A binder for a helical surface that mixes oily and charged side chains has to cover the hydrocarbon without stranding charges away from water. That is the problem posed here by the axonemal dynein light intermediate chain from Plagiorchiida. All structures and outcomes below are computed, with prediction standing in for measurement.

Target sequence: MHTLLRYDIPVREDQDHSDKKKTSRTPPVTGCPNSENLPTSTTFGTAGACRLTKEESVAQTLEQLFEPVKYKELGTKWVKHVFTKQATPLEMNQLDQDVDRILKIRCSRKKALCFIREDVLEDLLKEILRQVTIDCPERGMLLRRILDHYKMEFAAYETLLRFANAFVGRKRTAWQHWKNERQQKIEELEETKRILEFQSAELKHKVDQLERKNQEVRMKRDAARQEEIKFHKMRGEHLRAQMDISVLPNK

Starting minibinder: SSELDRIVKERYPDMDPVLRERVVYILSMFHNRYNYFAIRYGGDNPFYLAFRDMLRERIISEFVGLVAN

A model of the two together, with the target as the first chain:
């Protein structure tokens, strides 16, 4: 597997004495405080008690930033450490060509996966971190700290967006359910309204018929009463006329 | 990525073009991550887009500044 992060030639694990660990057996010099308070990049060599050259400081920082890769091949255990020498301009151009080539090969397989591109670019980022650290170990450590912070922020951002999307989804589902419930209730009420309107129309028709019947009965009753009145009036006039005839004298 | 290249070229005109190309690749990775999250979970919500733009500006100033120096 070719990585973009450059490693040194692999050595056997039993031959890797980790000479860096043996040289680190000396106790830390208490006279080397946090140099972040010192004003210039040239202050690293002025402490007097710090015997690290730039190459040794770079190597120590690179071992801190990048774990050695251990693997087993044909029964033999191998270790490879990150390469400690500055990249040449030719190697930098080759790196660019390698990145372009790898990205094109994966695209030519009709696989435009974000995760594949991210894997390649994370590997490129490791090589950039290596190059920055070789140039200035303090910048390399600061860059690593910033990149770790970005990773934490990406994870937090994803978590917040995932929860926000889930919350919106639950609210949308609840709202849709509520809306459907309301629609069903509206339909029920419209049906009830239709039934009551029909019943109301029936009752109104019945009332109208009863009113007409009552009116007819009243008119017949009134007509019969008027006929009775006429009969009694005519009888009274007839009786009066008979009385008048019997009272007239002759002549 | 052509917009990222323009921004980096404008802010760091003395940067080695080879290094700038590598830096733009990395910036595009960060941009793609935020854009992916914004699209997948936030859609076109203006808050998430503004937050993405703010993070992009911070990353350009911090990351590119460290690499360029």
């Amino acid at each position: 597997m070719h990585t973009l992060l450059r490693y040194d030639i692999p050595v056997r694990e039993d031959q890797d004495h980790s000479d860096k660990k043996k040289t680190s057996r000396t106790p830390p010099v208490t006279g080397c405080p946090n140099s972040e308070n010192l004003p210039t990049s040239t202050t690293f060599g002025t402490a007097g008690a710090c015997r690290l050259t730039k190459e040794e400081s770079v190597a120590q920082t690179l071992e801190q930033l990048f774990e050695p890769v251990k693997y087993k091949e044909l029964g033999t255990k191998w270790v490879k450490h990150v390469f400690t020498k500055q990249a040449t301009p030719l190697e930098m151009n080759q790196l660019d060509q390698d990145v372009d080539r790898i990205l094109k090969i994966r695209c030519s397989r009709k696989k435009a996966l974000c995760f594949i591109r991210e894997d390649v670019l994370e590997d490129l980022l490791k090589e950039i971190l290596r190059q920055v650290t070789i140039d200035c170990p303090e910048r390399g450590m600061l860059l690593r700290r910033i990149l770790d912070h970005y990773k934490m922020e990406f994870a937090a951002y994803e978590t917040l967006l995932r929860f926000a999307n889930a919350f919106v989804g639950r609210k949308r589902t609840a709202w849709q359910h509520w809306k459907n419930e309301r629609q069903q209730k509206i339909e029920e009420l419209e049906e009830t309204k239709r039934i009551l309107e029909f019943q109301s129309a029936e009752l109104k028709h019945k009332v109208d018929q009863l009113e007409r019947k009552n009116q007819e009965v009243r008119m017949k009753r009134d007509a019969a009463r008027q006929e009775e009145i006429k009969f009694h009036k005519m009888r009274g006039e007839h009786l009066r006329a008979q009385m008048d005839i019997s009272v007239l004298p002759n002549k | 990525s052509s917009e990222l290249d323009r921004i980096v070229k404008e802010r760091y005109p003395d940067m080695d073009p080879v290094l700038r190309e590598r830096v733009v690749y990395i910036l595009s990775m960060f941009h793609n991550r935020y854009n992916y999250f914004a699209i997948r979970y936030g859609g076109d919500n203006p808050f998430y887009l503004a937050f993405r733009d703010m993070l992009r500006e911070r990353i350009i100033s911090e990351f590119v500044g460290l690499v360029a120096n």

Each candidate is compared with the baseline, the best design so far. All mutations are in the 69-residue binder, and residues numbered above 69 belong to the target.

## Candidate 1: Ile26

Threonine goes in place of Ile26, which reaches from helix 2 to target Leu121, Leu124, Leu125 and Ile128. This sharply lowers predicted affinity. The model cannot place the mutant reliably, but a smaller, polar side chain presumably suits this oily patch poorly.

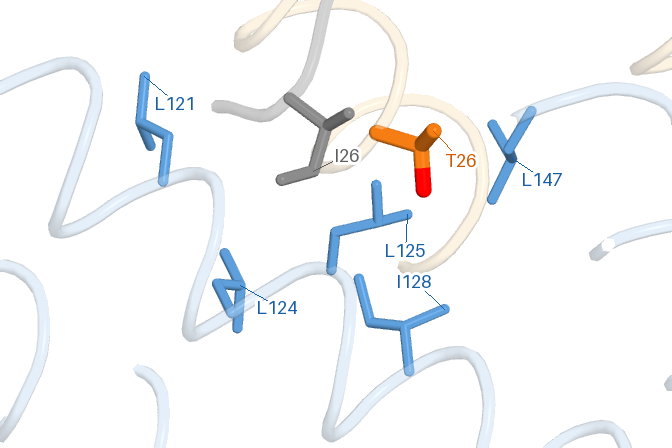
Threonine (orange) in place of Ile26 (gray), with target Leu121, Leu124, Leu125 and Ile128 (blue). These views use one predicted model apiece and draw its polar contacts as dashes; the text goes by what most predictions agree on, which may be fewer bonds.

## Candidate 2: Arg22

Serine goes in place of Arg22, a helix 2 residue that lies against target Met92 and forms a salt bridge with Asp96. The modelled association deteriorates greatly. No dependable bound structure emerges, so lost charge and lost bulk are both possible causes.

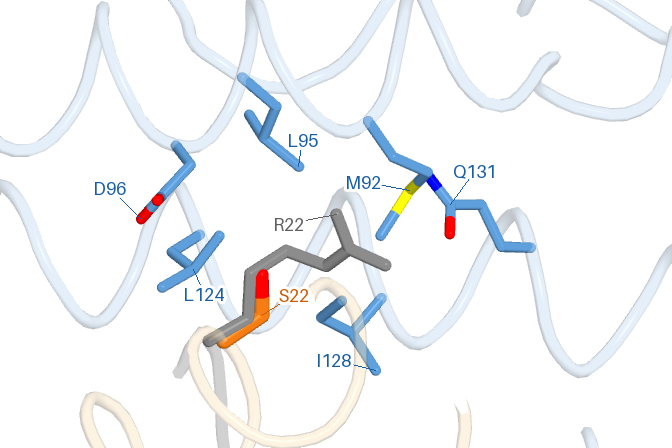
Serine in place of Arg22, near target Met92, Leu95 and Asp96.

## Candidate 3: Phe63

Leucine goes in place of Phe63, which meets target Leu125, Leu143 and Leu147 from helix 3. The mutation is predicted to weaken binding. Leucine only grazes Leu143, suggesting that it takes the larger ring to span this hydrophobic cluster.

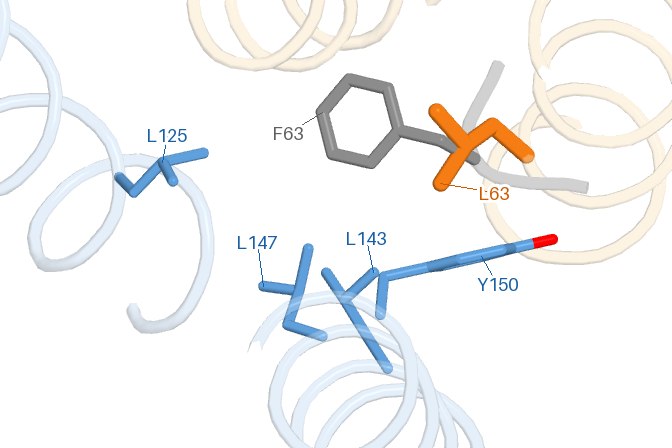
Leucine in place of Phe63, with target Leu125, Leu143 and Leu147.

## Candidate 4: Tyr34

Leucine goes in place of Tyr34, a helix 2 neighbor of target Phe154 and Tyr157. The computed verdict is improved binding, and this becomes the baseline. Leucine keeps the Phe154 contact, and binder Phe37 and Leu55 now reach that ring too. A smaller side chain may let its neighbors settle closer.

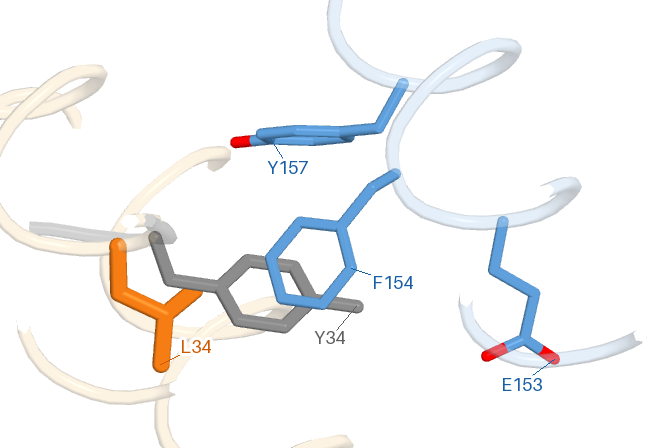
Leucine in place of Tyr34, with target Glu153, Phe154 and Tyr157.

## Candidate 5: Phe30

Methionine goes in place of Phe30, on helix 2 against target Tyr150 and Phe154. This mutant is expected to bind far less avidly than the baseline. Methionine touches target Leu121 instead, and binder Tyr25 loses its hydrogen bond to Asp100. A flexible chain probably cannot reproduce the fit between aromatic rings.

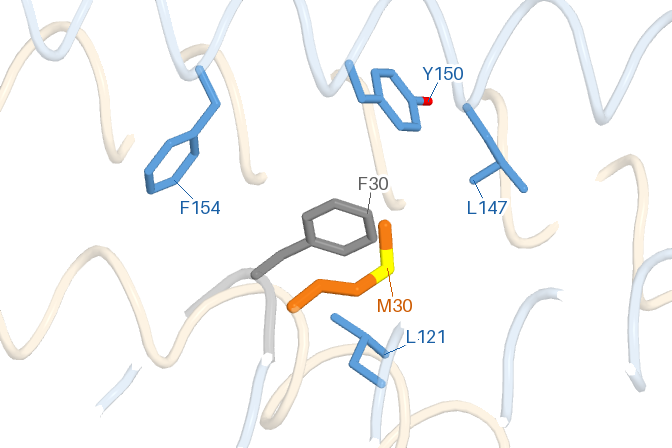
Methionine in place of Phe30, with target Leu121, Tyr150 and Phe154.

## Candidate 6: Phe37

Isoleucine goes in place of Phe37, whose ring extends from helix 2 across target Phe154, Tyr157, Glu158 and Leu161. What this produces is essentially unaltered predicted binding, so the baseline stays. Isoleucine retains only Phe154, but a new salt bridge from binder Arg40 to Glu158 may compensate.

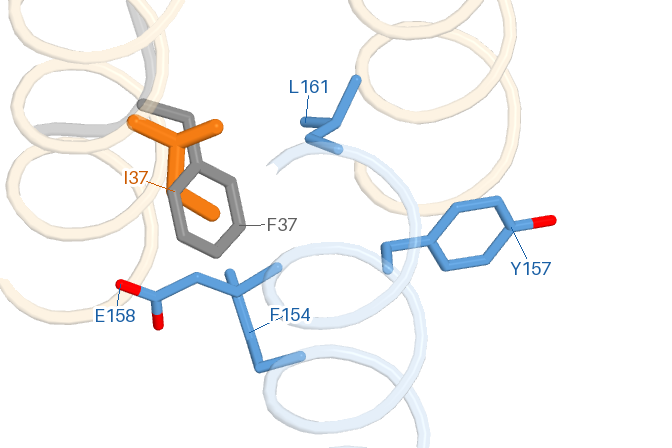
Isoleucine in place of Phe37, with target Phe154, Tyr157, Glu158 and Leu161.

## Candidate 7: Ile26

Lysine goes in place of Ile26, amid target Leu121, Leu124, Leu125 and Ile128. Predicted affinity falls far below the baseline. The bound arrangement is uncertain, but burying a charge is probably costly. Both lysine and threonine point to a need for a nonpolar side chain here.

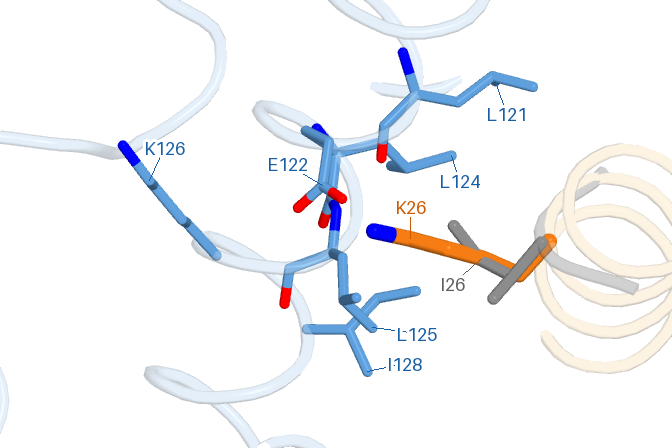
Lysine in place of Ile26, laid onto the earlier design's pose, with target Leu121, Leu124, Leu125 and Ile128.

## Candidate 8: Asn45

Methionine goes in place of Asn45, a loop residue that just brushes target Leu161. The modelled association seems to hold, and the mutation is not kept. Methionine finds no lasting partner, which suggests a peripheral position.

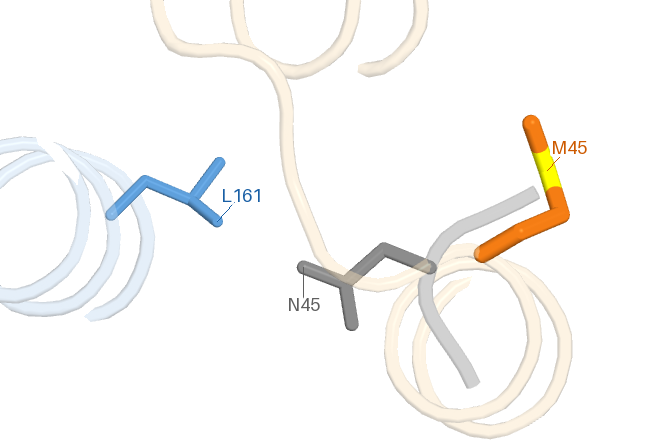
Methionine in place of Asn45, near target Leu161.

## Candidate 9: Ser28

Glutamine goes in place of Ser28, which hydrogen-bonds from helix 2 to target Arg117. This is predicted to leave binding about the same, and serine stays. Glutamine also bonds to Arg117, so either polar side chain appears adequate.

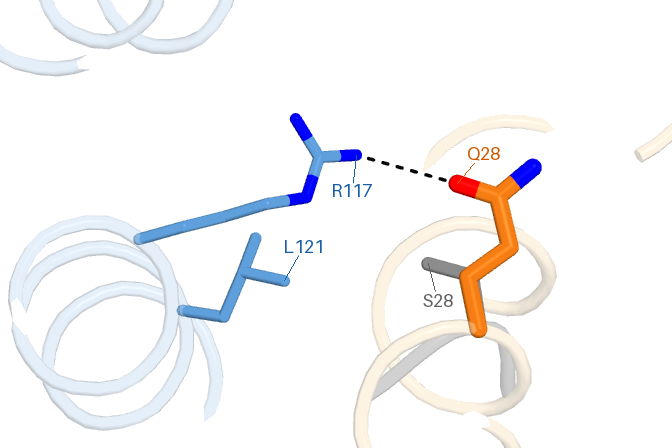
Glutamine in place of Ser28, with target Arg117 and Leu121.

## Candidate 10: Tyr48 and Glu62

Helix 3 receives methionine in place of Tyr48 and tyrosine in place of Glu62. Tyr48 has a backbone hydrogen bond with target Tyr157, while Glu62 hydrogen-bonds to Tyr150. The computed verdict is severely impaired binding.

Met48 keeps the backbone bond and adds packing against Tyr157, Leu160 and Leu161. Tyr62 only skims Ile146 and Tyr150, and binder Phe30 loses contact with Tyr150. Disruption around that target tyrosine is a plausible cause, although neither mutation is tested alone.

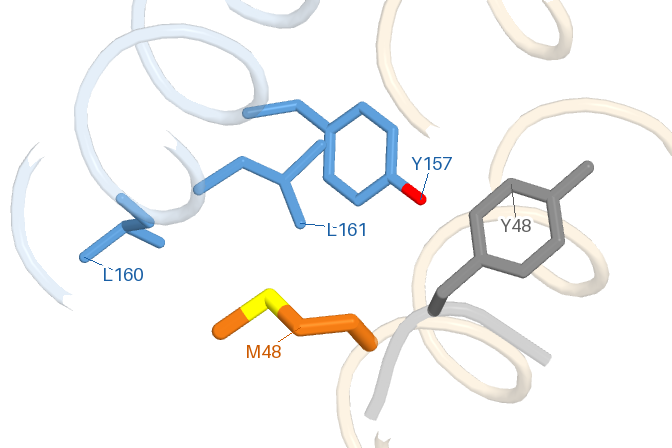
Methionine in place of Tyr48, with target Tyr157, Leu160 and Leu161.

## Candidate 11: Glu21

Arginine goes in place of Glu21, which sits on helix 2 close to target Asp96 and Asp100. The mutant is expected to bind more avidly, and Arg21 joins Leu34 in the baseline. Arginine forms a salt bridge with Asp100, probably turning repulsion between negative charges into attraction.

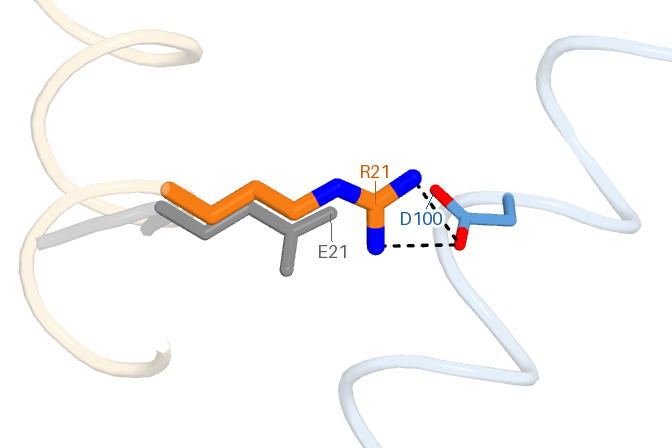
Arginine in place of Glu21, with target Asp100.

## Candidate 12: Leu66

Tryptophan goes in place of Leu66, a helix 3 residue that nestles against target Leu142, Leu143 and Ile146 and has a backbone hydrogen bond with Arg139. What this produces is weaker predicted binding. Tryptophan makes only glancing contact with Arg139 and Leu142, and the hydrogen bond disappears. Its ring is probably too bulky for the space.

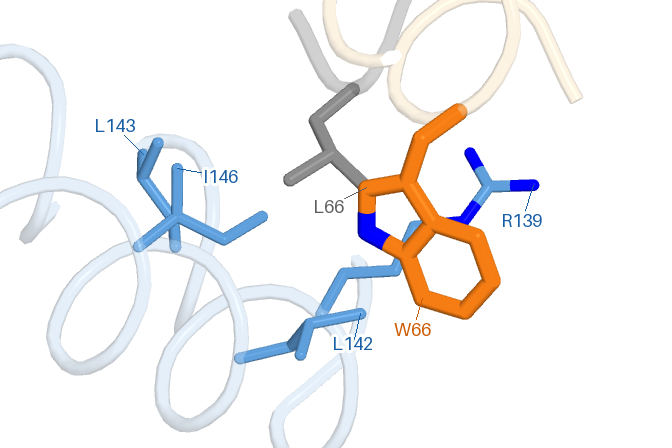
Tryptophan in place of Leu66, with target Arg139, Leu142, Leu143 and Ile146.

## Candidate 13: Arg22 and Phe51

Leucine goes in place of both Arg22, salt-bridged to target Asp96, and Phe51, which touches target Phe154 and Tyr157 from helix 3. The pair raises predicted affinity, and both mutations enter the baseline.

Leu22 contacts Leu95, Asp96 and Leu124, while binder Arg21 picks up a salt bridge to Asp96. Leu51 keeps Tyr157, and binder Ile59 meets Phe154. Given the serine result, position 22 may need hydrocarbon bulk more than charge, at least with Arg21 next door. Neither leucine can be credited separately.

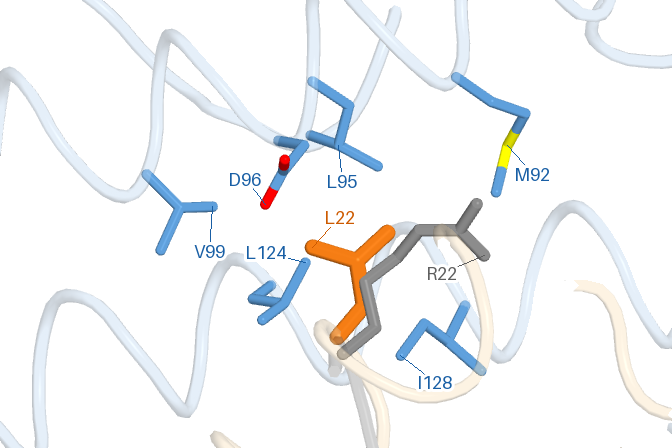
Leucine in place of Arg22, with target Leu95, Asp96 and Leu124.

## Candidate 14: Tyr41

Tryptophan goes in place of Tyr41, a helix 2 residue that hydrogen-bonds to target Glu158 and lies along Leu161, Arg162 and Asn165. The modelled association appears steady, and tyrosine stays. Tryptophan loses Glu158 but keeps the other contacts, suggesting that the hydrogen bond is dispensable.

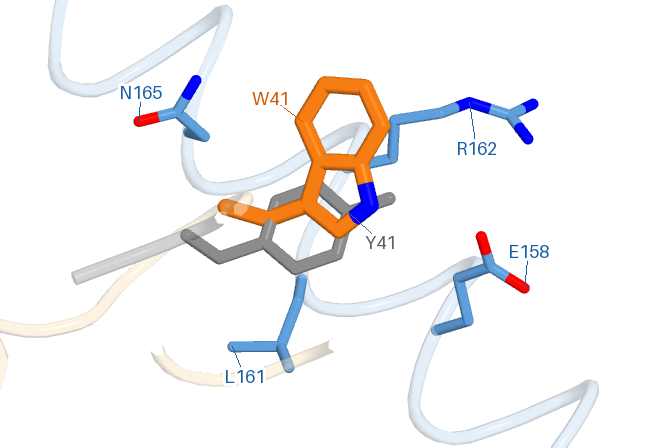
Tryptophan in place of Tyr41, with target Glu158, Leu161, Arg162 and Asn165.

## Candidate 15: Met54

Alanine goes in place of Met54, on helix 3 in light contact with target Tyr157. Binding is predicted to be about unchanged, so the baseline stands. Alanine has no consistent target contact, and there was probably little to lose.

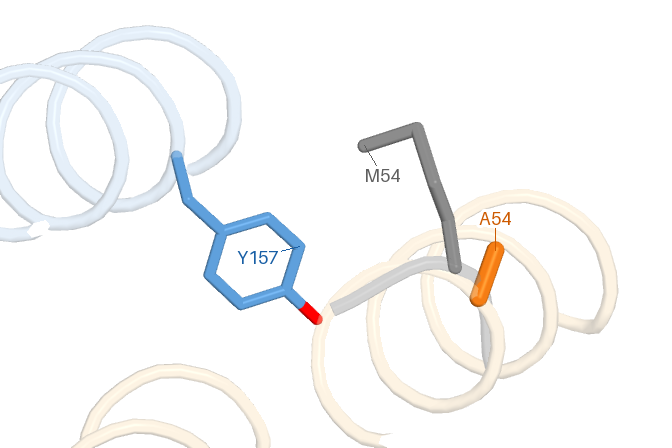
Alanine in place of Met54, near target Tyr157.

## Candidate 16: Tyr36

Glycine goes in place of Tyr36, which only just reaches target Glu158 from helix 2. The computed verdict is no appreciable change in binding, and tyrosine stays. Glycine makes no stable contact, while binder Arg40 gains a salt bridge to Glu158. The ring seems to contribute little to the interface.

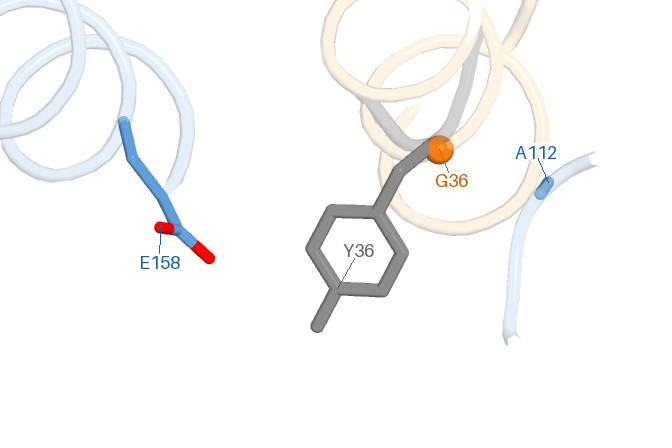
Glycine in place of Tyr36, with target Ala112 and Glu158.

## What the predictions favor

The best design carries arginine in place of Glu21 and leucine in place of Arg22, Tyr34 and Phe51. It is predicted to bind far better than the start.

Final sequence: SSELDRIVKERYPDMDPVLRRLVVYILSMFHNRLNYFAIRYGGDNPFYLALRDMLRERIISEFVGLVAN

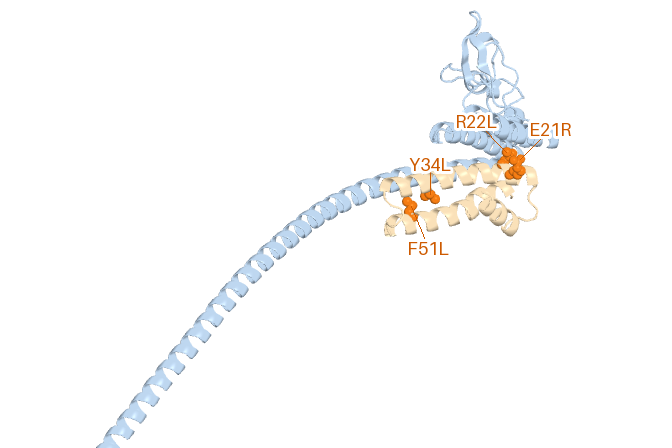
The final complex, with the target pale blue, the binder pale orange and side chains that differ from the start as orange spheres.

The predictions favor a closely fitted hydrophobic face on binder helices 2 and 3. Ile26 and Phe63 cover the target's leucine-rich patches, Leu66 fits beside Leu142, Leu143 and Ile146, and Phe30 supplies a ring for Tyr150 and Phe154. Leucine is preferred to tyrosine at 34, and the leucines at 22 and 51 are supported as a pair.

Around this core, the predictions favor complementary charge, notably a positive side chain at 21 facing target Asp96 and Asp100. Binder Arg33 pairs with Glu118 and Glu122, Arg58 pairs with Glu153, and Tyr25 hydrogen-bonds to Asp100, though these positions are untested. Binder positions 28, 36, 37, 41, 45 and 54 tolerate the substitutions tried, without gain.

The changes to avoid, by these predictions, are polar or charged residues at 26, an acid at 21, serine at 22, loss of the ring at 30 or 63, tryptophan at 66, and methionine at 48 combined with tyrosine at 62.